Client: The target is a MaoC family dehydratase from Chloroflexota: MQDAAIDLGSWQITADGVREYLDAVGDTSPVYLETRTPPPLMLTARVVGLLLERLSLPDGAIHSLQDVETVNAPPIGGEVSATARLEPARERVGMRFLTVHYSVADANRGCPLQRGKTTVLLPAAADGGDGSADDSR

The starting minibinder is: MARRRYRFIFTNERGAVTVRVSLNGRLVLTVRIPGADDPRRLTRRLLVRQLDSVAGSVQRRLRPFR

Computed backbone of the complex, before any changes:
């Protein structure tokens, strides 16, 4: 049912944002700022954060798989946009598998930059009631 | 820019998260993130921090020099 595109919005890639990310991940290389190109996994981190916020996942979600295909790179100073598509949830042995496919594009040129897949596991009982329904009078 | 296909597989092991990183179908890095808390307390911030931790290792160890 949940196969419609989810708009994750757009944002600008800034030099300050790149510095903050590099500090957070402990990367001291000057190459990204010197070439004016953000680290590709910076885009991934932003998308994952937006997905977790937009999907309002309950506590206890477990990140199980992350696929990332890098296609191109935006310049620092450029603007990017992202969309996602949620697969129907699957259930296996008391766990729900939630898979989201996403894409990131250059907002001005429209060319693809990154595609990926995020899979999280949720407890199947997170929705509550597991008793028999419909036996109260 | 050359296309790279990463796969990150996260596994909880004895109070830590082990992340296996494949690049273009080949396992290239295993990272252990110690101090994983109770899975029922995983929050958005904690999940992003797990990804950031492994991303740092990938960038430092697998970055092709230009």
């Amino acid at each position: 049912m949940q196969d419609a595109a989810i708009d994750l919005g757009s944002w600008q890639i800034t030099a300050d944002g790149v510095r903050e990310y590099l500090d957070a991940v402990g990367d001291t290389s000057p190459v990204y700022l010197e070439t004016r190109t953000p680290p590709p996994l910076m885009l991934t981190a932003r998308v994952v954060g937006l997905l977790l916020e937009r999907l309002s996942l309950p506590d206890g979600a477990i990140h199980s798989l992350q696929d990332v295909e890098t296609v191109n790179a935006p310049p620092i100073g450029g603007e990017v946009s992202a969309t996602a598509r949620l697969e129907p949830a699957r259930e296996r042995v008391g766990m729900r598998f939630l898979t989201v496919h996403y894409s990131v594009a250059d907002a001005n040129r429209g060319c693809p930059l990154q595609r990926g897949k995020t899979t999280v596991l949720l407890p199947a009982a997170a929705d509550g009631g597991d008793g028999s329904a419909d036996d109260s009078r | 820019m050359a296309r790279r296909r990463y796969r990150f597989i996260f596994t909880n092991e004895r109070g830590a998260v082990t992340v296996r990183v494949s690049l273009n179908g080949r396992l290239v890095l295993t990272v252990r993130i110690p101090g994983a808390d109770d899975p029922r307390r995983l929050t958005r911030r904690l999940l992003v921090r797990q990804l950031d931790s492994v991303a740092g290792s990938v960038q430092r160890r697998l970055r092709p020099f230009r």

All structures and binding effects here are computed, not measured.

What happens with L47Y and R66Q?

Consultant: That variant ranks lower, so the starting design stays. In the binder's helix, L47 rests against target L52 and H63. Tyrosine also reaches target V48, but binder L51 loses target T44, perhaps through crowding. Loop position 66 makes no lasting contact either way.

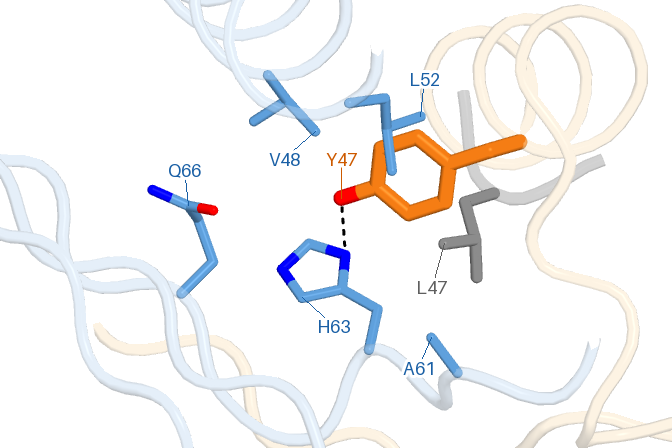
L47Y near target V48, L52 and H63, with the old side chain gray, the new one orange and target residues blue. Each close-up shows one of several predicted models, with close polar atoms joined by dashes; some don't hold up in repeat predictions, and the text doesn't count them.

Client: And R14P with R44P?

Consultant: The predicted effect is positive, making this the best design so far. Loop position 14 stays off the target. In the helix, P44 keeps arginine's contact with target L52 but gives up E53. Proline may stiffen the backbone, though the contacts don't explain the gain.

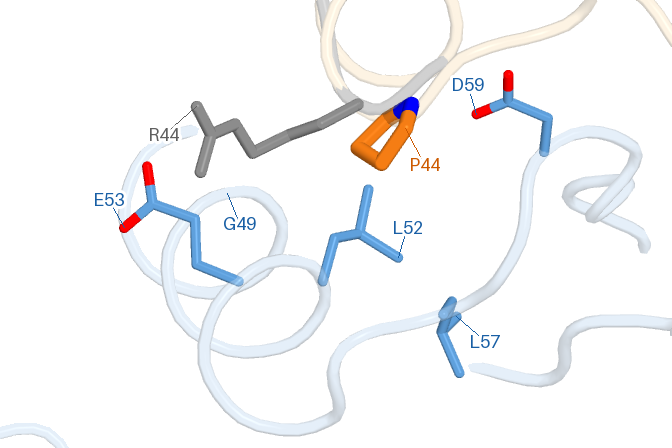
R44P near target L52 and E53.

Client: What about L51F and Q59E?

Consultant: These helix edits are predicted to improve binding, and both carry forward. L51 touched target V48, whereas the larger phenylalanine spans T44, A45, H63 and Q66, plausibly filling that space better. E59 trades glutamine's hydrogen bond to target D27 for one to Y21 and nestles against P39 and L41, despite D27's like charge nearby. Either edit could be responsible.

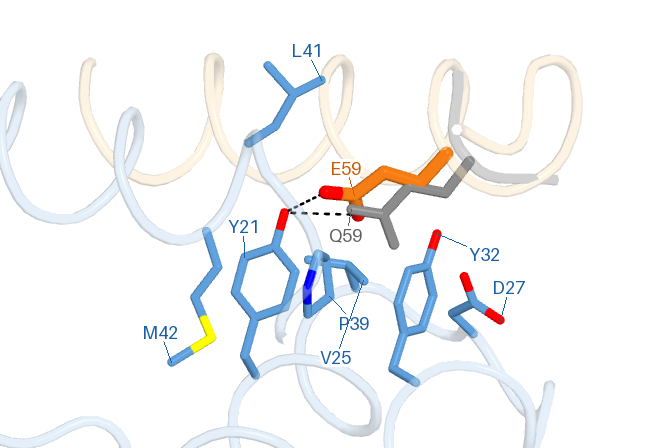
Q59E among target Y21, D27, P39 and L41.

Client: How do N12T and D52V fare?

Consultant: The ranking is essentially unchanged, so neither is kept. On the binder's strand, T12 sits closer against target I62 than asparagine did. In the helix, V52 only grazes target Y21, V25 and A45, as aspartate did.

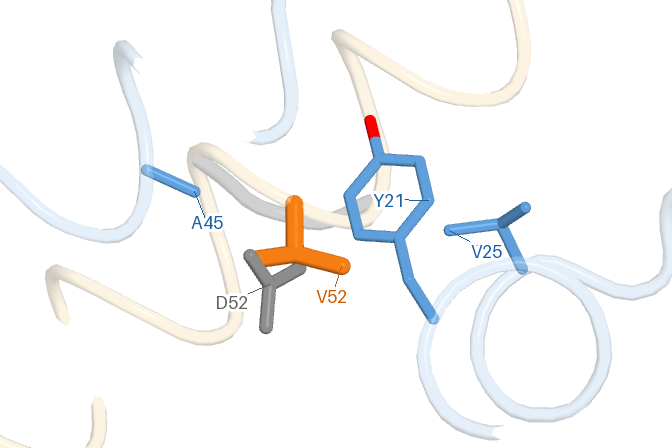
D52V beside target Y21, V25 and A45.

Client: Suppose we combine F8N, F10N, A55V and R60Y.

Consultant: That variant is far less likely to bind, by the model, and has no reliable placement. F8 and F10 lay along target H63 to Q66, with F8 and A55 touching L41, while R60 hydrogen-bonded to target V25's backbone. Small polar asparagines probably cannot replace the buried rings, but the helix edits may also matter.

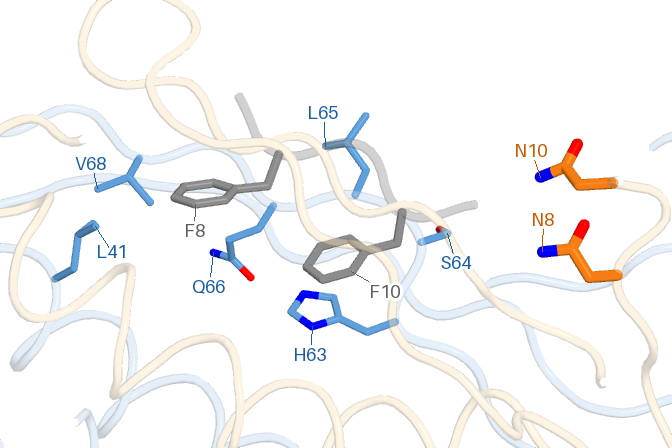
F8N and F10N near target L41 and H63 to Q66, with the variant laid onto the earlier pose.

Client: What do R3S, Y6W, P44F and E59S do?

Consultant: They are predicted to diminish binding sharply. S3 loses arginine's salt bridge to target E69, and S59 loses glutamate's hold on Y21, P39 and L41. W6 still pairs with target V68 but leaves L41, while F44 touches L52 as proline did. The serines seem too short to preserve those contacts.

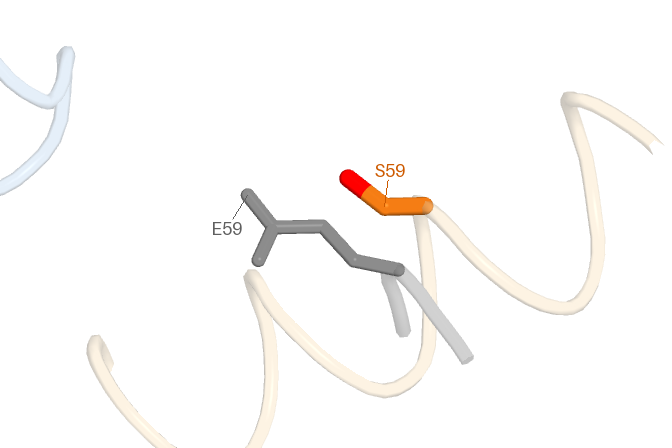
E59S, with the old binder laid onto the new pose and no target residue close enough to draw.

Client: And R3Q, Y6F, F10D and F65Q?

Consultant: The variant ranks far lower, with no dependable pose. It removes R3's charge beside target E69, Y6's hydroxyl, and the rings by which F10 met target H63 to L65 and loop residue F65 met V31, Y32 and T37. Losing that hydrophobic surface is a plausible cause.

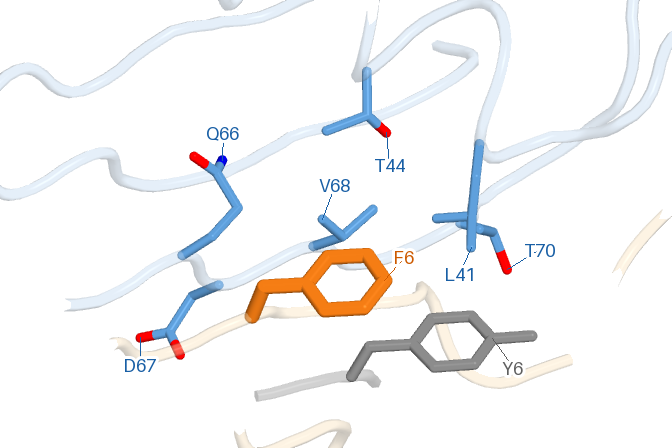
Y6F near target L41 and V68, with the variant laid onto the earlier pose.

Client: What comes of G35L with L47Q?

Consultant: The predicted effect is negative. Q47 exchanges leucine's contacts with target L52 and I62 for hydrogen bonds to the backbone of A61 and H63. Loop position 35 stays clear of the target. Losing glycine might strain that loop, but the pair doesn't reveal which edit costs more.

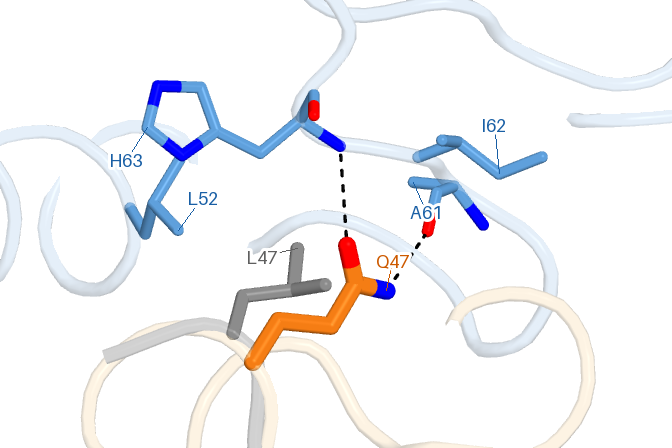
L47Q near target L52, A61, I62 and H63.

Client: How about R3Y, R5V, F51L and R63Y?

Consultant: Together they are predicted to impair binding severely. R3 and R5 formed salt bridges with target E69; Y3 substitutes a hydrogen bond, and V5 hardly reaches it. Y63 loses arginine's links to target D27 and Y32, and L51 no longer meets A45, H63 or Q66. Both charge pairing and packing appear to suffer.

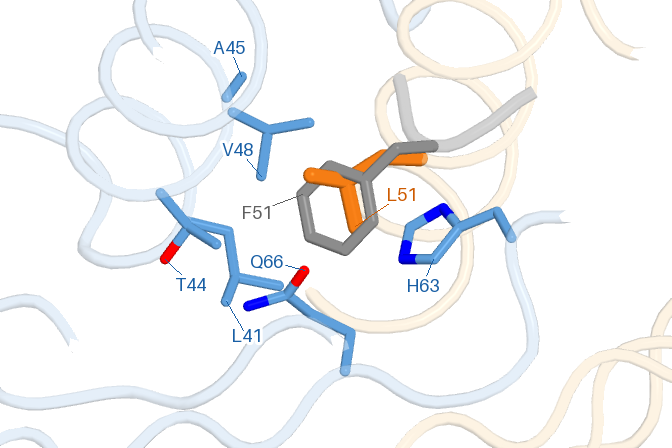
F51L among target T44, A45, V48, H63 and Q66.

Client: What about V48F and E59S?

Consultant: This pair ranks much lower. Binder V48 merely brushed target G49 and L52, while phenylalanine presses against target A45, V48 and G49. S59 hydrogen-bonds to target D27 and Y32 but abandons Y21, P39 and L41. The new contacts apparently don't compensate, or the ring is too bulky.

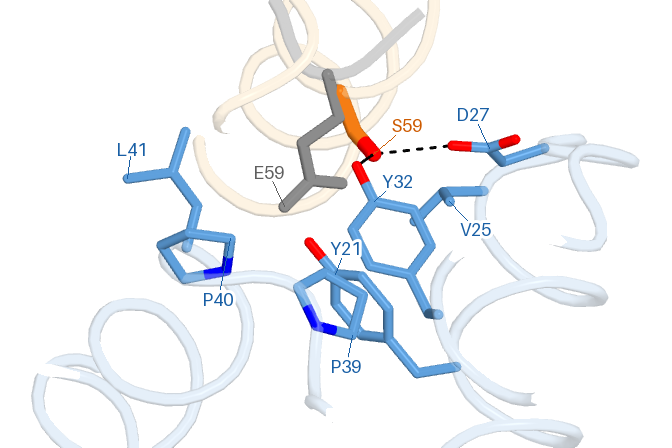
E59S near target Y21, D27, Y32, P39 and L41.

Client: And R4Q with F51L?

Consultant: By the model, binding becomes less likely. Q4 retains arginine's backbone hydrogen bonds with target T70. L51 keeps target T44 and H63 and picks up V48, but loses A45 and Q66, which suggests the missing ring is the larger cost.

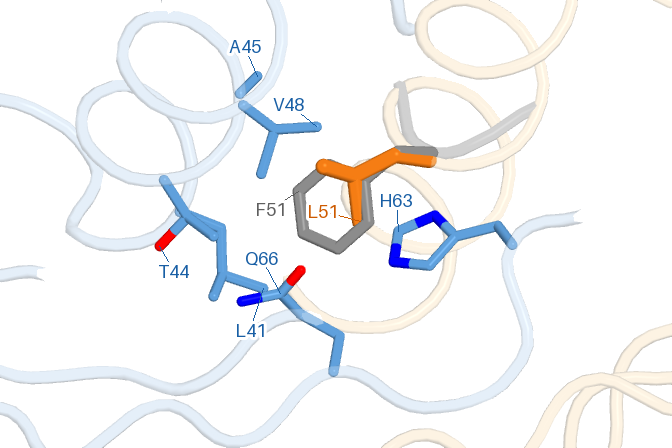
F51L near target T44, A45, H63 and Q66.

Client: What happens with R3A, F8N, F10Y and N12S?

Consultant: The predicted effect is strongly negative, and the placement is uncertain. R3's bridge to target E69 cannot survive as alanine, and N12 only skimmed I62 and H63. Position 10 stays aromatic, but F8 again loses the ring that met target L41 and Q66. That is suggestive, though not isolated.

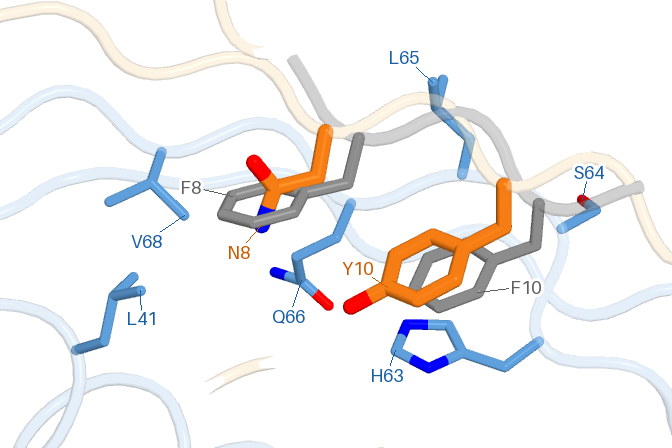
F10Y and F8N near target L41 and H63 to Q66.

Client: How do R4K and E59D do?

Consultant: They rank far lower, without a trustworthy pose, although both preserve charge. R4 bonded to target T70 through the backbone, which lysine should also manage. Aspartate is shorter than glutamate, so I suspect it cannot reach target Y21, P39 and L41 in the same way.

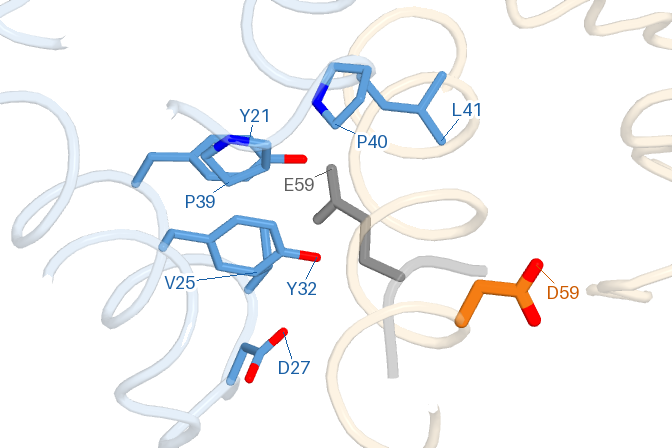
E59D near target Y21, P39 and L41, with the variant laid onto the earlier pose.

Client: And F10W with P39A?

Consultant: These are predicted to diminish binding greatly. W10 keeps phenylalanine's contacts with target H63 to L65 and adds Q66. Binder loop residue 39 loses only a glancing touch on target G60. Farther away, binder R63 and P64 lose target Y32, hinting at a shifted fit, but the cause is unclear.

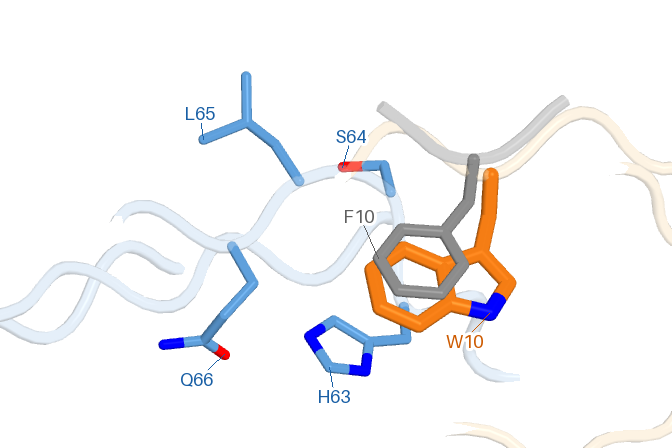
F10W along target H63 to Q66.

Client: What about L42A, L47Q, D52V and V54A?

Consultant: This variant ranks higher and becomes the best design so far. Q47 again swaps hydrophobic contacts for hydrogen bonds to the backbone of target A61 and H63, and V52 now settles against target Y21. The backbone bond to target G60 passes from binder position 42 to R40, while position 54 stays off the target. L47Q and D52V brought no gain with their earlier partners, so context seems to matter; perhaps the smaller alanines let the helix resettle.

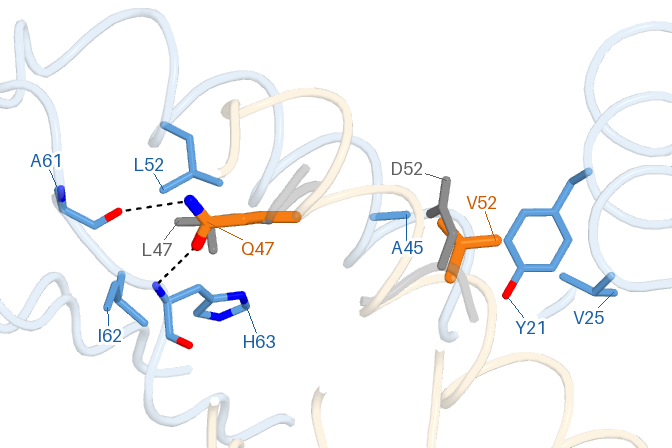
L47Q and D52V near target A61, H63 and Y21.

Client: What do M1S and A2L do?

Consultant: They are predicted to impair binding. At the binder's N-terminus, serine loses methionine's contact with target A73. L2 gains a backbone hydrogen bond to target T70, which alanine only brushed, but that apparently falls short of compensating.

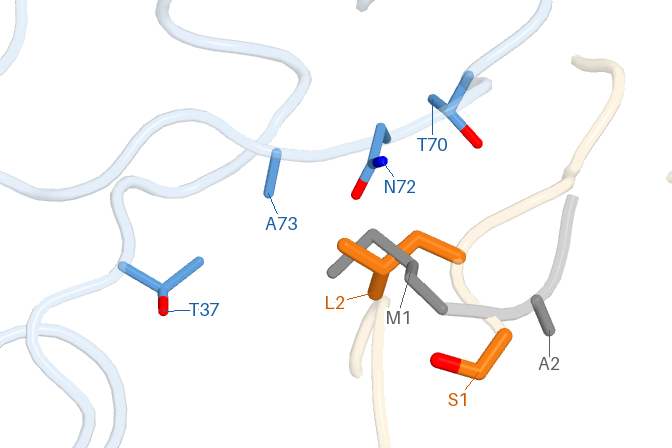
M1S and A2L near target T70 and A73.

Client: And F10R, Q47N, R63Q and P64V?

Consultant: That combination ranks lower. R10 keeps the backbone pairing with target S64 but trades H63 and L65 for I62. N47 preserves glutamine's hydrogen bonds. In the binder's tail, Q63 loses target D27 and Y32, and V64 loses Y32 and P40, so a looser tail may contribute.

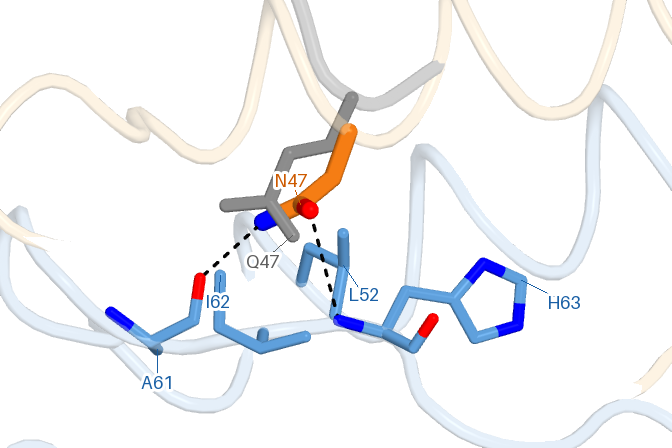
Q47N near target A61, I62 and H63.

Client: What about F8M with Q47K?

Consultant: The predicted effect is negative. M8 keeps the backbone bond to target Q66 but loses the ring's packing against L41 and Q66. K47 leans on target L52 and bonds to the backbone of D59 and A61, leaving H63. Either shift could explain the drop.

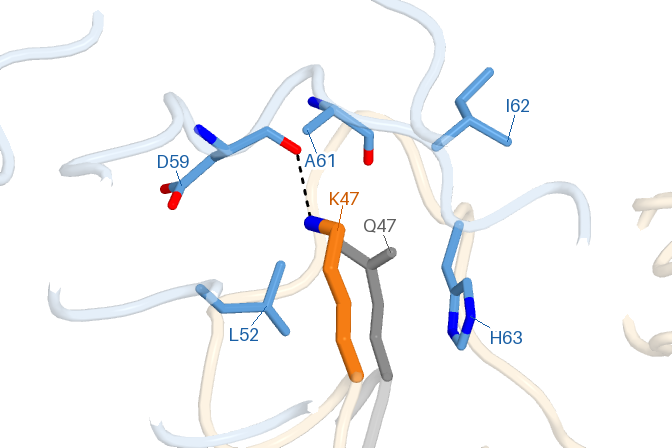
Q47K near target L52, D59, A61 and H63.

Client: Which design is best overall?

Consultant: The one carrying R14P, L42A, R44P, L47Q, L51F, D52V, V54A and Q59E. It ranks far higher than the start, with a confidently predicted interface: MARRRYRFIFTNEPGAVTVRVSLNGRLVLTVRIPGADDPRRATPRLQVRQFVSAAGSVERRLRPFR

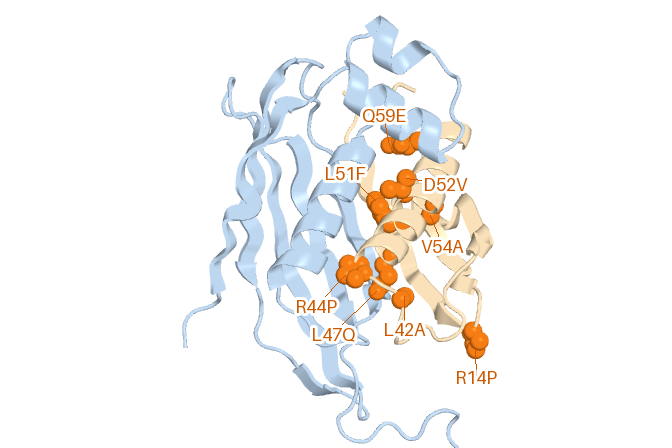
The final complex, with the target pale blue, the binder pale orange and changed side chains as orange spheres.

Client: So what does this target want from a binder?

Consultant: The predictions favor a strand whose positions 4, 6, 8 and 10 pair with the backbone of target T70, V68, Q66 and S64, with tyrosine at 6, phenylalanine at 8 and 10, and arginines near target D67 and E69. In the helix, they favor F51 against target T44, A45, H63 and Q66, and glutamate at 59, reaching target Y21 and L41. Q47 suits the target's backbone at A61 and H63, though it ranked higher only alongside L42A, D52V and V54A. In the tail, R63, P64 and F65 cover the region around target Y32, with R63 bridging to D27.

The predictions argue against shortening 59, shrinking 51, replacing the phenylalanines at 8 and 10, or removing the arginines that meet acidic target residues. Extra bulk at 10, 47 or 48 also appeared only in lower-ranking variants. Since edits always came in groups, each single-position preference remains an inference.